The target is an anti-anti-sigma factor from Streptomyces sp. TLI_171.

Target sequence: MLVGEEAVVSGHRLKASTRRVGPMVVCSFSGDVVQEAAAVAENVLDKALAEEPAVLGVDLSGVGLFTSTGLNVLIQVRKRAAATEIPLVLIAPSLGVRRVLELTETGFLFPAFDTAEQAVSGLDGLTGGRGAV

Starting antibody Fv, with VH and VL each numbered sequentially: VH: DVQLQESGPSLVKPSQTLSLTCSVTGDSITKGSSSWIRKFPGNRLEYMGYVNSGGVILYNPSLKSRISITRDTSKNQYYLDLNSVTTEDTATYYCANRAGAYWGQGTLVTVSA VL: DIVLTQSPATLSVTPGNSVSLSCRASQSIFGFLHWYQQKSHESPRLLIKAADELESGIPSRFSGSGSGTDFTLSINSVETEDFGMYFCQQFASSARTFGGGTKLEIK

Here is the predicted structure of the unmutated complex.
């Protein structure tokens, strides 16, 4: 079932939607992931994690501004997911997201794929999936 | 107090289907992943697959053609069926729950003519 | 399949000393790794989740570290109850492979 959420923060919008792709749940974000939007982003991801998917996908293709606050949300949710054997993966991280991951040297924490379908395939055959650096 | 117990035959002939039951008490099987793991002679462990709390199934690709994991939430049980067994399937079979937080005692299954 | 190579195969230690056990993956597993203990005639026991998170009820002398391909389980001041087998397990792929194990034994 597809679920959409929208947050309006300090004159900026962060939109989120959630969908299933086989055994995966994908949260797609559009807008900026900054301090004011962090709680909304984390809540969307935690709700998706509560569905206990085989993999939690985070589509960041529509993300513009991405700060250390956005990175911390990803790291904290990744840790909670992994504790229950649920990998968190990135789908199509935007240039802004990739730059933050490179600058902070945290890309190695996150498998990254160009599409959700490739991420699902990566579960079965050790194909796809490289560090988000 | 969560307890898991494996049950089923201890001896299966080659080419038959190995069928095991995991009975769970003290918690609902809908509250976490329910998995099967086996330990071969020589202490090698193999993850076989799971059904998670949402009913999503994941199988080890090496077993995908022969394995079926199902559950009955009304009985709080989940099941392993492994088709077309050979002597190489002789192992101690464990059920485990909540991503490995709880394990059964294990049951030895021997595949022999 | 992702191969996990554990070393050493056997580690002899005098109680009170500290040890480190190695698990090396054939490709990055991004920290998606658990550590298990299995004593003789017992079921496996989860020690460390997701490379570095101590499971509830496990003594704090156990710790995990590492990411990517190289992972370490450390036991500070080994106690007699710690002897047994130790396994790493990855969950970056559906095969969820285990390492071959390290036997920790009394010196």
């Amino acid at each position: 079932m597809l679920v959409g959420e929208e947050a309006v923060v300090s004159g900026h919008r962060l939109k989120a939607s959630t969908r299933r792709v086989g055994p995966m749940v994908v949260c797609s974000f559009s807008g900026d992931v900054v301090q004011e939007a962090a709680a909304v982003a984390e809540n969307v991801l935690d709700k998706a994690l509560a569905e206990e998917p085989a993999v939690l996908g985070v589509d960041l293709s529509g993300v513009g501004l991405f700060t250390s606050t956005g990175l911390n949300v990803l790291i904290q949710v990744r840790k909670r997911a992994a504790a229950t054997e649920i990998p968190l993966v990135l789908i199509a991280p935007s240039l802004g997201v990739r730059r933050v991951l490179e600058l902070t040297e945290t890309g190695f924490l996150f498998p990254a794929f160009d599409t959700a379908e490739q991420a699902v395939s990566g579960l079965d055959g050790l194909t796809g999936g490289r560090g988000a650096v | 107090d969560v307890q898991l117990q494996e049950s089923g035959p201890s001896l299966v002939k080659p080419s038959q289907t190995l069928s095991l039951t995991c009975s769970v008490t003290g918690d609902s099987i809908t509250k976490g992943s329910s998995s099967w793991i086996r330990k071969f002679p020589g202490n090698r462990l193999e993850y076989m697959g799971y059904v998670n709390s949402g009913g999503v199934i994941l199988y080890n690709p090496s077993l995908k053609s022969r394995i079926s994991i199902t559950r009955d939430t009304s009985k709080n049980q989940y099941y392993l069926d492994l088709n077309s067994v050979t002597t190489e399937d002789t192992a101690t079979y464990y059920c485990a729950n909540r991503a490995g937080a709880y394990w059964g005692q294990g049951t030895l299954v021997t595949v022999s003519a | 399949d992702i191969v996990l190579t554990q070393s050493p195969a056997t580690l002899s230690v005098t109680p009170g000393n500290s040890v480190s056990l190695s698990c090396r993956a054939s490709q990055s597993i991004f920290g998606f790794l658990h550590w298990y203990q299995q004593k003789s005639h017992e079921s496996p026991r989860l020690l460390i989740k997701a490379a570095d998170e101590l499971e509830s009820g496990i003594p704090s002398r156990f710790s995990g570290s590492g990411s990517g391909t190289d992972f370490t389980l450390s036991i500070n001041s080994v106690e007699t109850e710690d002897f047994g087998m130790y396994f790493c397990q990855q969950f970056a792929s559906s095969a969820r492979t285990f390492g071959g194990g390290t036997k920790l034994e009394i010196k």

All structures and outcomes here are model predictions, untested by experiment.

## Candidate 1

VH N52S, in CDR-H2, scores level with the starting design, which remains the template. The asparagine hydrogen-bonds to the backbone of target E52, which the shorter serine only grazes. Neighbouring VH S53 trades its packing against E52 for a backbone hydrogen bond, which may offset the loss.

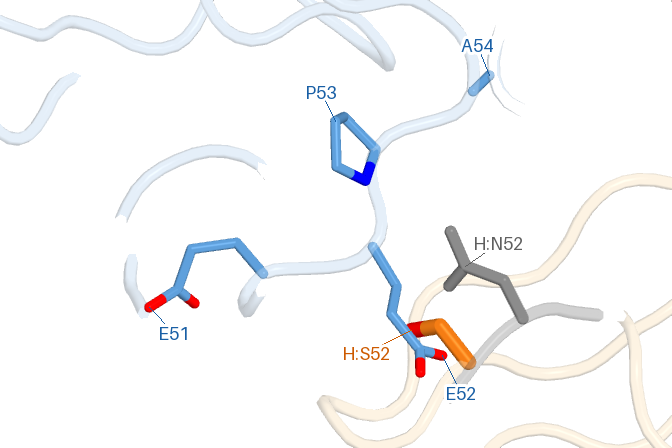
VH N52S, with the old side chain gray, the new one orange, and target E51, E52, P53 and A54 blue. Only one of the repeated predictions is pictured each time, with dashes for its possible hydrogen bonds; the description keeps to bonds found in a majority of the models.

## Candidate 2

VH A99G + VL F91R scores far below the template. Before mutation, VH A99 in CDR-H3 rests against target T84 and E85, and VL F91 in CDR-L3 covers target A82, E85 and P87. The model cannot place the mutant reliably, so its contacts are unknown. Loss of nonpolar packing at either position is a plausible cause.

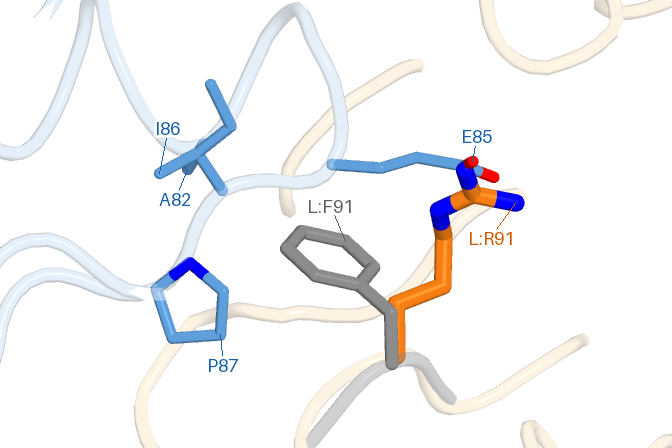
VL F91R laid onto the template's pose, beside target A82, E85, I86 and P87.

## Candidate 3

VH N52L + VL F30W greatly underperforms in silico. Leucine replaces the hydrogen bond to target E52 with packing against P53 and A54. In CDR-L1, VL F30 lies along target L109, F110, P111, R130 and G131 and bonds through its backbone to R78, whereas tryptophan keeps only P111. The larger ring may fit poorly, although its effect is not isolated.

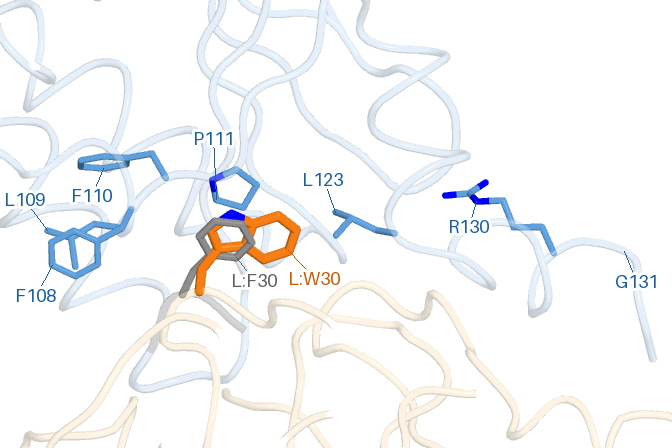
VL F30W with target F108 to P111, L123, R130 and G131.

## Candidate 4

By the model, VH V56I + VL F32K is far less likely to bind. In the template, VH V56 in CDR-H2 meets target P23, and VL F32 in CDR-L1 meets target A82, P87 and P111. No dependable arrangement emerges for the mutant. A charged lysine facing alanine and prolines seems more disruptive than the conservative isoleucine, but either could contribute.

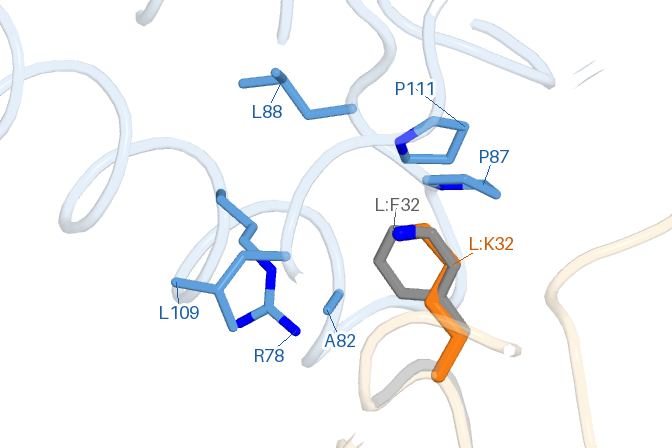
VL F32K superimposed on the template's pose, near target R78, A82, P87 and P111.

## Candidate 5

VH N52H + VL H34R also scores far below the template. The antibody docks differently, with VH H52 bonding to the target P53 backbone and touching A54 and I86. In CDR-L1, VL H34 had rested against target E85, while the arginine pairs with target E52. A new salt bridge need not help when it comes with a rearranged interface.

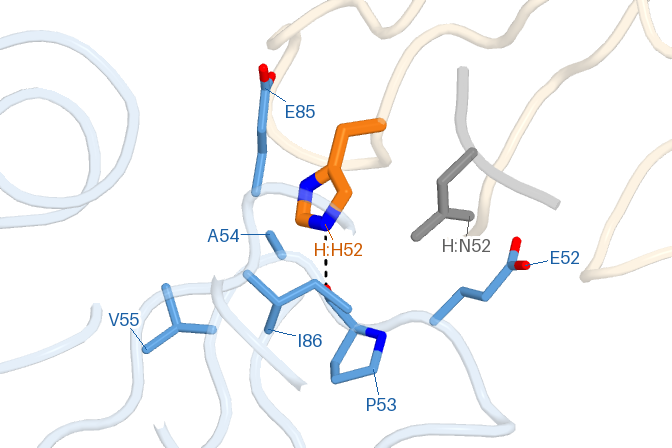
VH N52H among target E52, P53, A54 and I86.

## Candidate 6

VL F91Y performs about as well as the template in silico and is not kept. Tyrosine preserves the ring's contacts with target A82, E85 and P87 and adds I86. The pose shifts, and VL F30 loses target R78 and L109. The site appears to tolerate a hydroxyl when the six-membered ring remains.

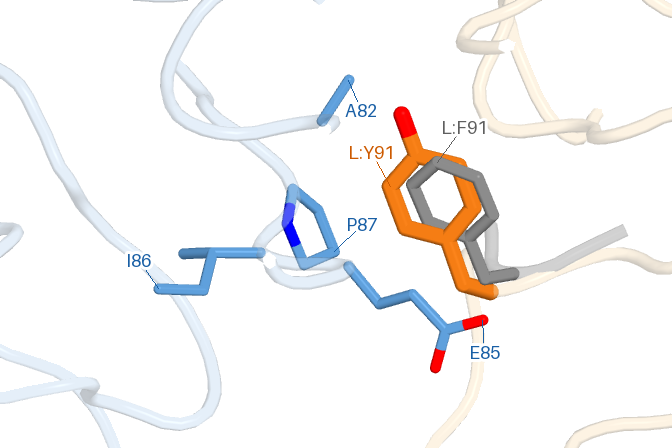
VL F91Y with target A82, E85, I86 and P87.

## Candidate 7

With VL F32Y + VL F91L, the design is far less likely to bind, by the model. VL Y32 retains target P87 and P111 and bonds to the L88 backbone, but loses A82. VL L91 holds only target E85. Both positions thus leave the helix residue A82, and the added hydrogen bond apparently cannot make up for thinner packing.

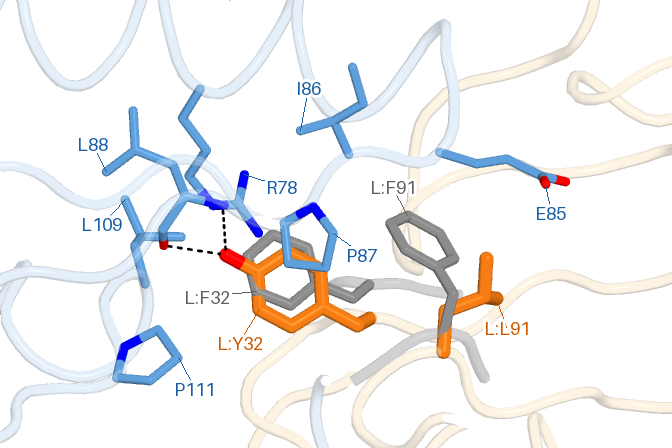
VL F32Y + VL F91L near target E85, P87, L88 and P111.

## Candidate 8

VH G32R + VL E53L scores about the same as the template, which stays. In CDR-H1, arginine skims target E52 as glycine did. In CDR-L2, glutamate brushes target K79 and A83, and leucine only K79. Such marginal positions may care little about charge. Elsewhere, new hydrogen bonds to target E51 and E52 may balance losses that include the VL R96 salt bridge to target E85.

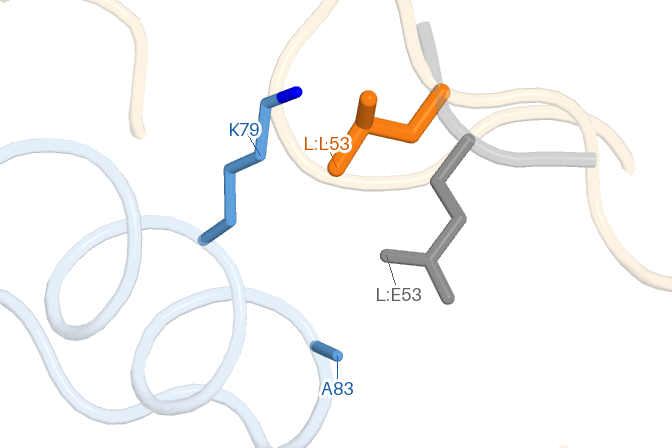
VL E53L beside target K79 and A83.

## Candidate 9

VH G32H + VH V56F makes little difference in silico and is not adopted. Histidine remains at the fringe of target E52, and phenylalanine meets target P23 just as valine did. Neither larger side chain finds a new partner, which is consistent with the unchanged result.

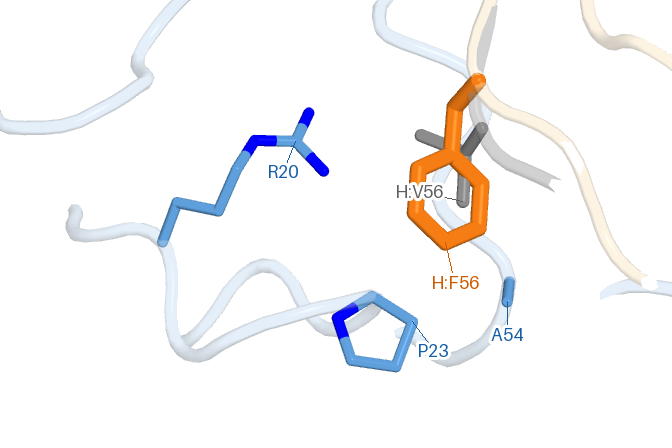
VH V56F near target R20, P23 and A54.

## Candidate 10

VL D52G, in CDR-L2, scores below the template. Neither residue makes a lasting target contact, so direct interactions do not explain the decline. Elsewhere, VL F30 loses target R130 and G131. Glycine may loosen the loop and affect its neighbours, but this is conjecture.

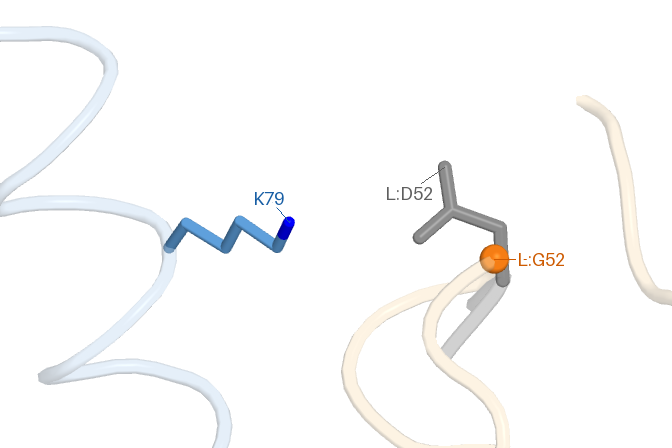
VL D52G with target K79.

## Candidate 11

VH S33L + VH Y50F underperforms the template in silico. In CDR-H1, serine grazes target E52, and leucine adds only glancing contact with T84 and E85. In CDR-H2, phenylalanine sits more firmly against target A54 than tyrosine did. These contacts offer no clear cause, though a nonpolar leucine between two glutamates may be unfavorable.

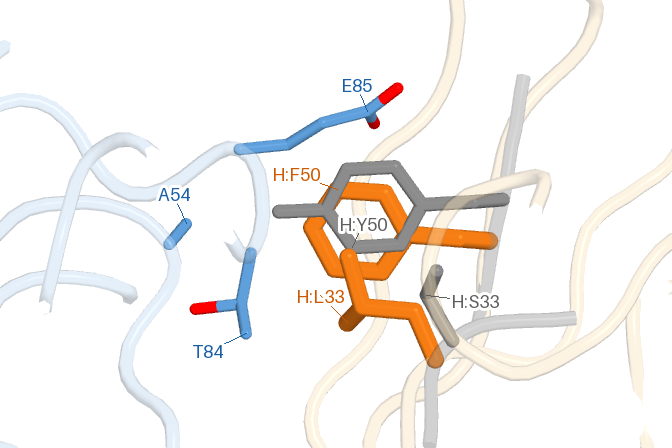
VH S33L + VH Y50F with target A54, T84 and E85.

## Candidate 12

VL K49M + VL A92L scores above the template and replaces it. The framework methionine touches target A83, as lysine did. In CDR-L3, where alanine had no stable contact, leucine reaches target L123. This hydrophobic pairing is a plausible source of the gain, although VH Y50 and VH N52 also form new bonds to the target backbone, and the pair is judged together.

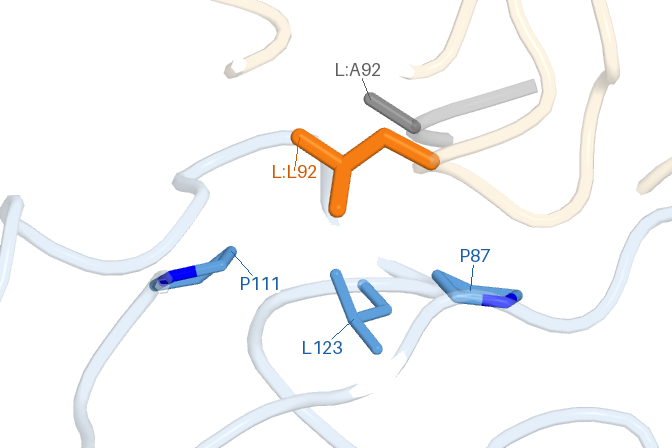
VL A92L with target P87, P111 and L123.

## Candidate 13

VL F91H scores far below the new template. Phenylalanine here spans target A82, E85, I86 and P87, while histidine contacts only E85, albeit with a hydrogen bond. This single mutation shows how sensitive the position is. The smaller, more polar ring probably cannot replace broad nonpolar contact where the target's helix gives way to a loop.

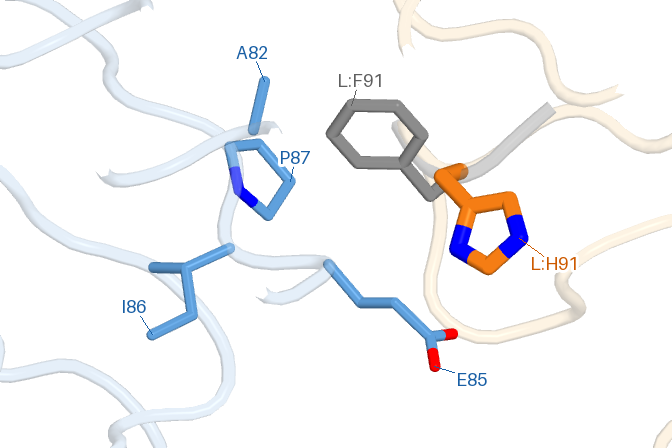
VL F91H beside target A82, E85, I86 and P87.

## Candidate 14

By the model, VH S33R + VL S94T is more likely to bind, and it becomes the template. VH S33 scarcely reached target E52, but arginine hydrogen-bonds to the backbones of target P53, T84 and E85. Its length and multiple donors suit such a group of carbonyls. In CDR-L3, threonine keeps serine's bond to target D124 but loses the backbone bond to L123. Arginine seems the likelier contributor, though it is not tested alone.

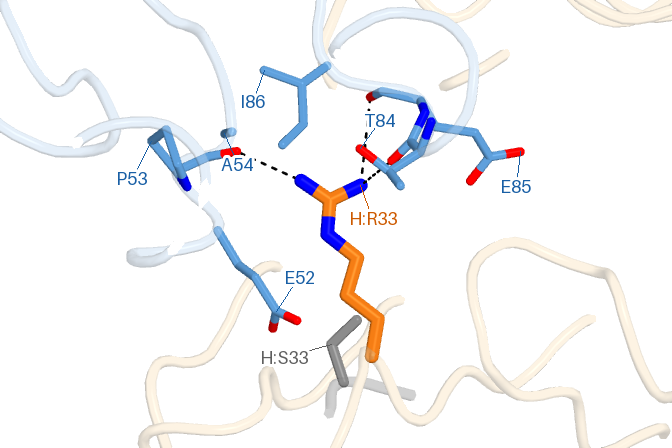
VH S33R among target E52, P53, T84 and E85.

## Candidate 15

VH L58T + VL F91L underperforms in silico by a wide margin. In CDR-H2, threonine gives up leucine's faint contact with target A54. VL L91 again retains only target E85, losing A82, I86 and P87. The resemblance to candidates 7 and 13 points to removal of the phenyl ring as the probable main cost.

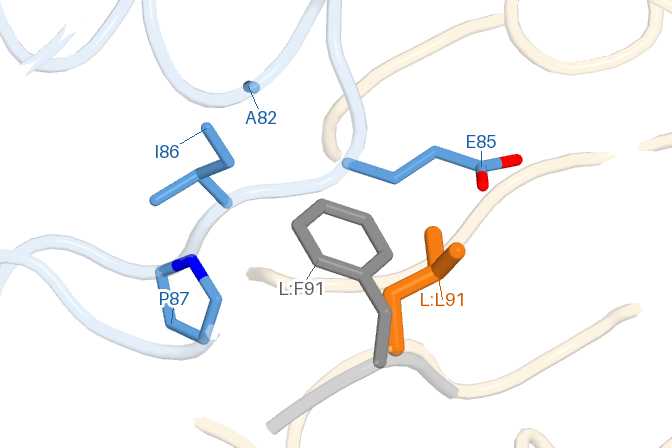
VL F91L with target A82, E85, I86 and P87.

## Candidate 16

VL M49K, a return to the original framework residue, outperforms the template in silico and is kept. Both side chains lie against target A83, so that contact does not explain the gain. It may be indirect, since VH R33 adds a salt bridge to target E85 and VL A50 regains target A82. The result also suggests that VL A92L drove the improvement in candidate 12.

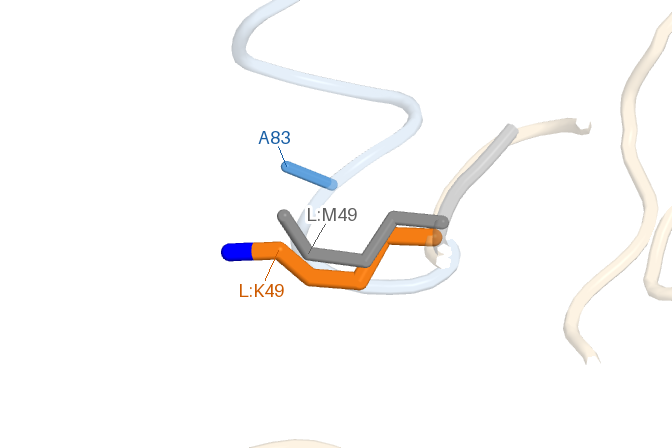
VL M49K beside target A83.

## The resulting design

Candidate 16 is the best overall. It carries VH S33R + VL A92L + VL S94T and scores far above the starting design, with a confidently predicted interface.

Final sequence: VH: DVQLQESGPSLVKPSQTLSLTCSVTGDSITKGRSSWIRKFPGNRLEYMGYVNSGGVILYNPSLKSRISITRDTSKNQYYLDLNSVTTEDTATYYCANRAGAYWGQGTLVTVSA VL: DIVLTQSPATLSVTPGNSVSLSCRASQSIFGFLHWYQQKSHESPRLLIKAADELESGIPSRFSGSGSGTDFTLSINSVETEDFGMYFCQQFLSTARTFGGGTKLEIK

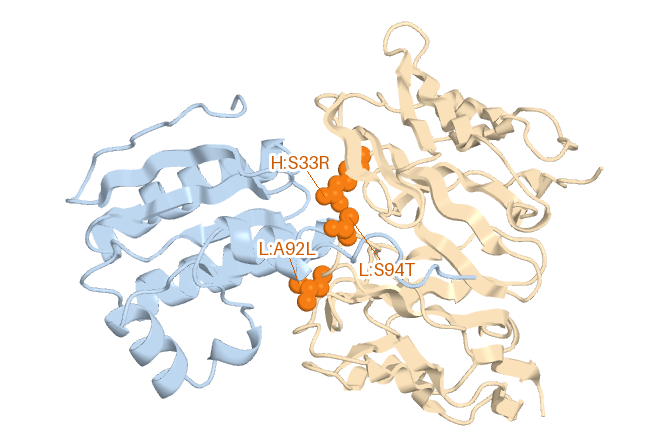
The final complex, with the target pale blue, the binder pale orange and side chains that differ from the start as orange spheres.

## What the predictions favor

The predictions favor aromatic packing from VL. VL F91 covers target A82 and E85 to P87, VL F32 spans target R78, A82, P87 and P111, and VL F30 lies along target F108 to P111. At VL 91, only tyrosine matches phenylalanine among the replacements tried. A hydrophobic leucine at VL 92 extends this surface to target L123, and lysine is preferred to methionine at VL 49.

Around these contacts, they favor hydrogen-bond donors that reach the target's loops. VH R33 bonds to the backbones of target P53, T84 and E85 and pairs with the E85 charge. VH N52 and VH S53 hold the target's E51–E52 segment, VL R96 bonds to the target E85 backbone, and VL T94 engages target L123 and D124.

The model disfavors histidine at VL 91 and glycine at VL 52. With less certainty, because the mutations come in pairs, it also disfavors leucine or arginine at VL 91, tryptophan at VL 30, lysine at VL 32 and arginine at VL 34. Extra bulk at VH 32 or VH 56 brings no evident benefit, and giving up broad ring packing for a new hydrogen bond is predicted to be a poor exchange.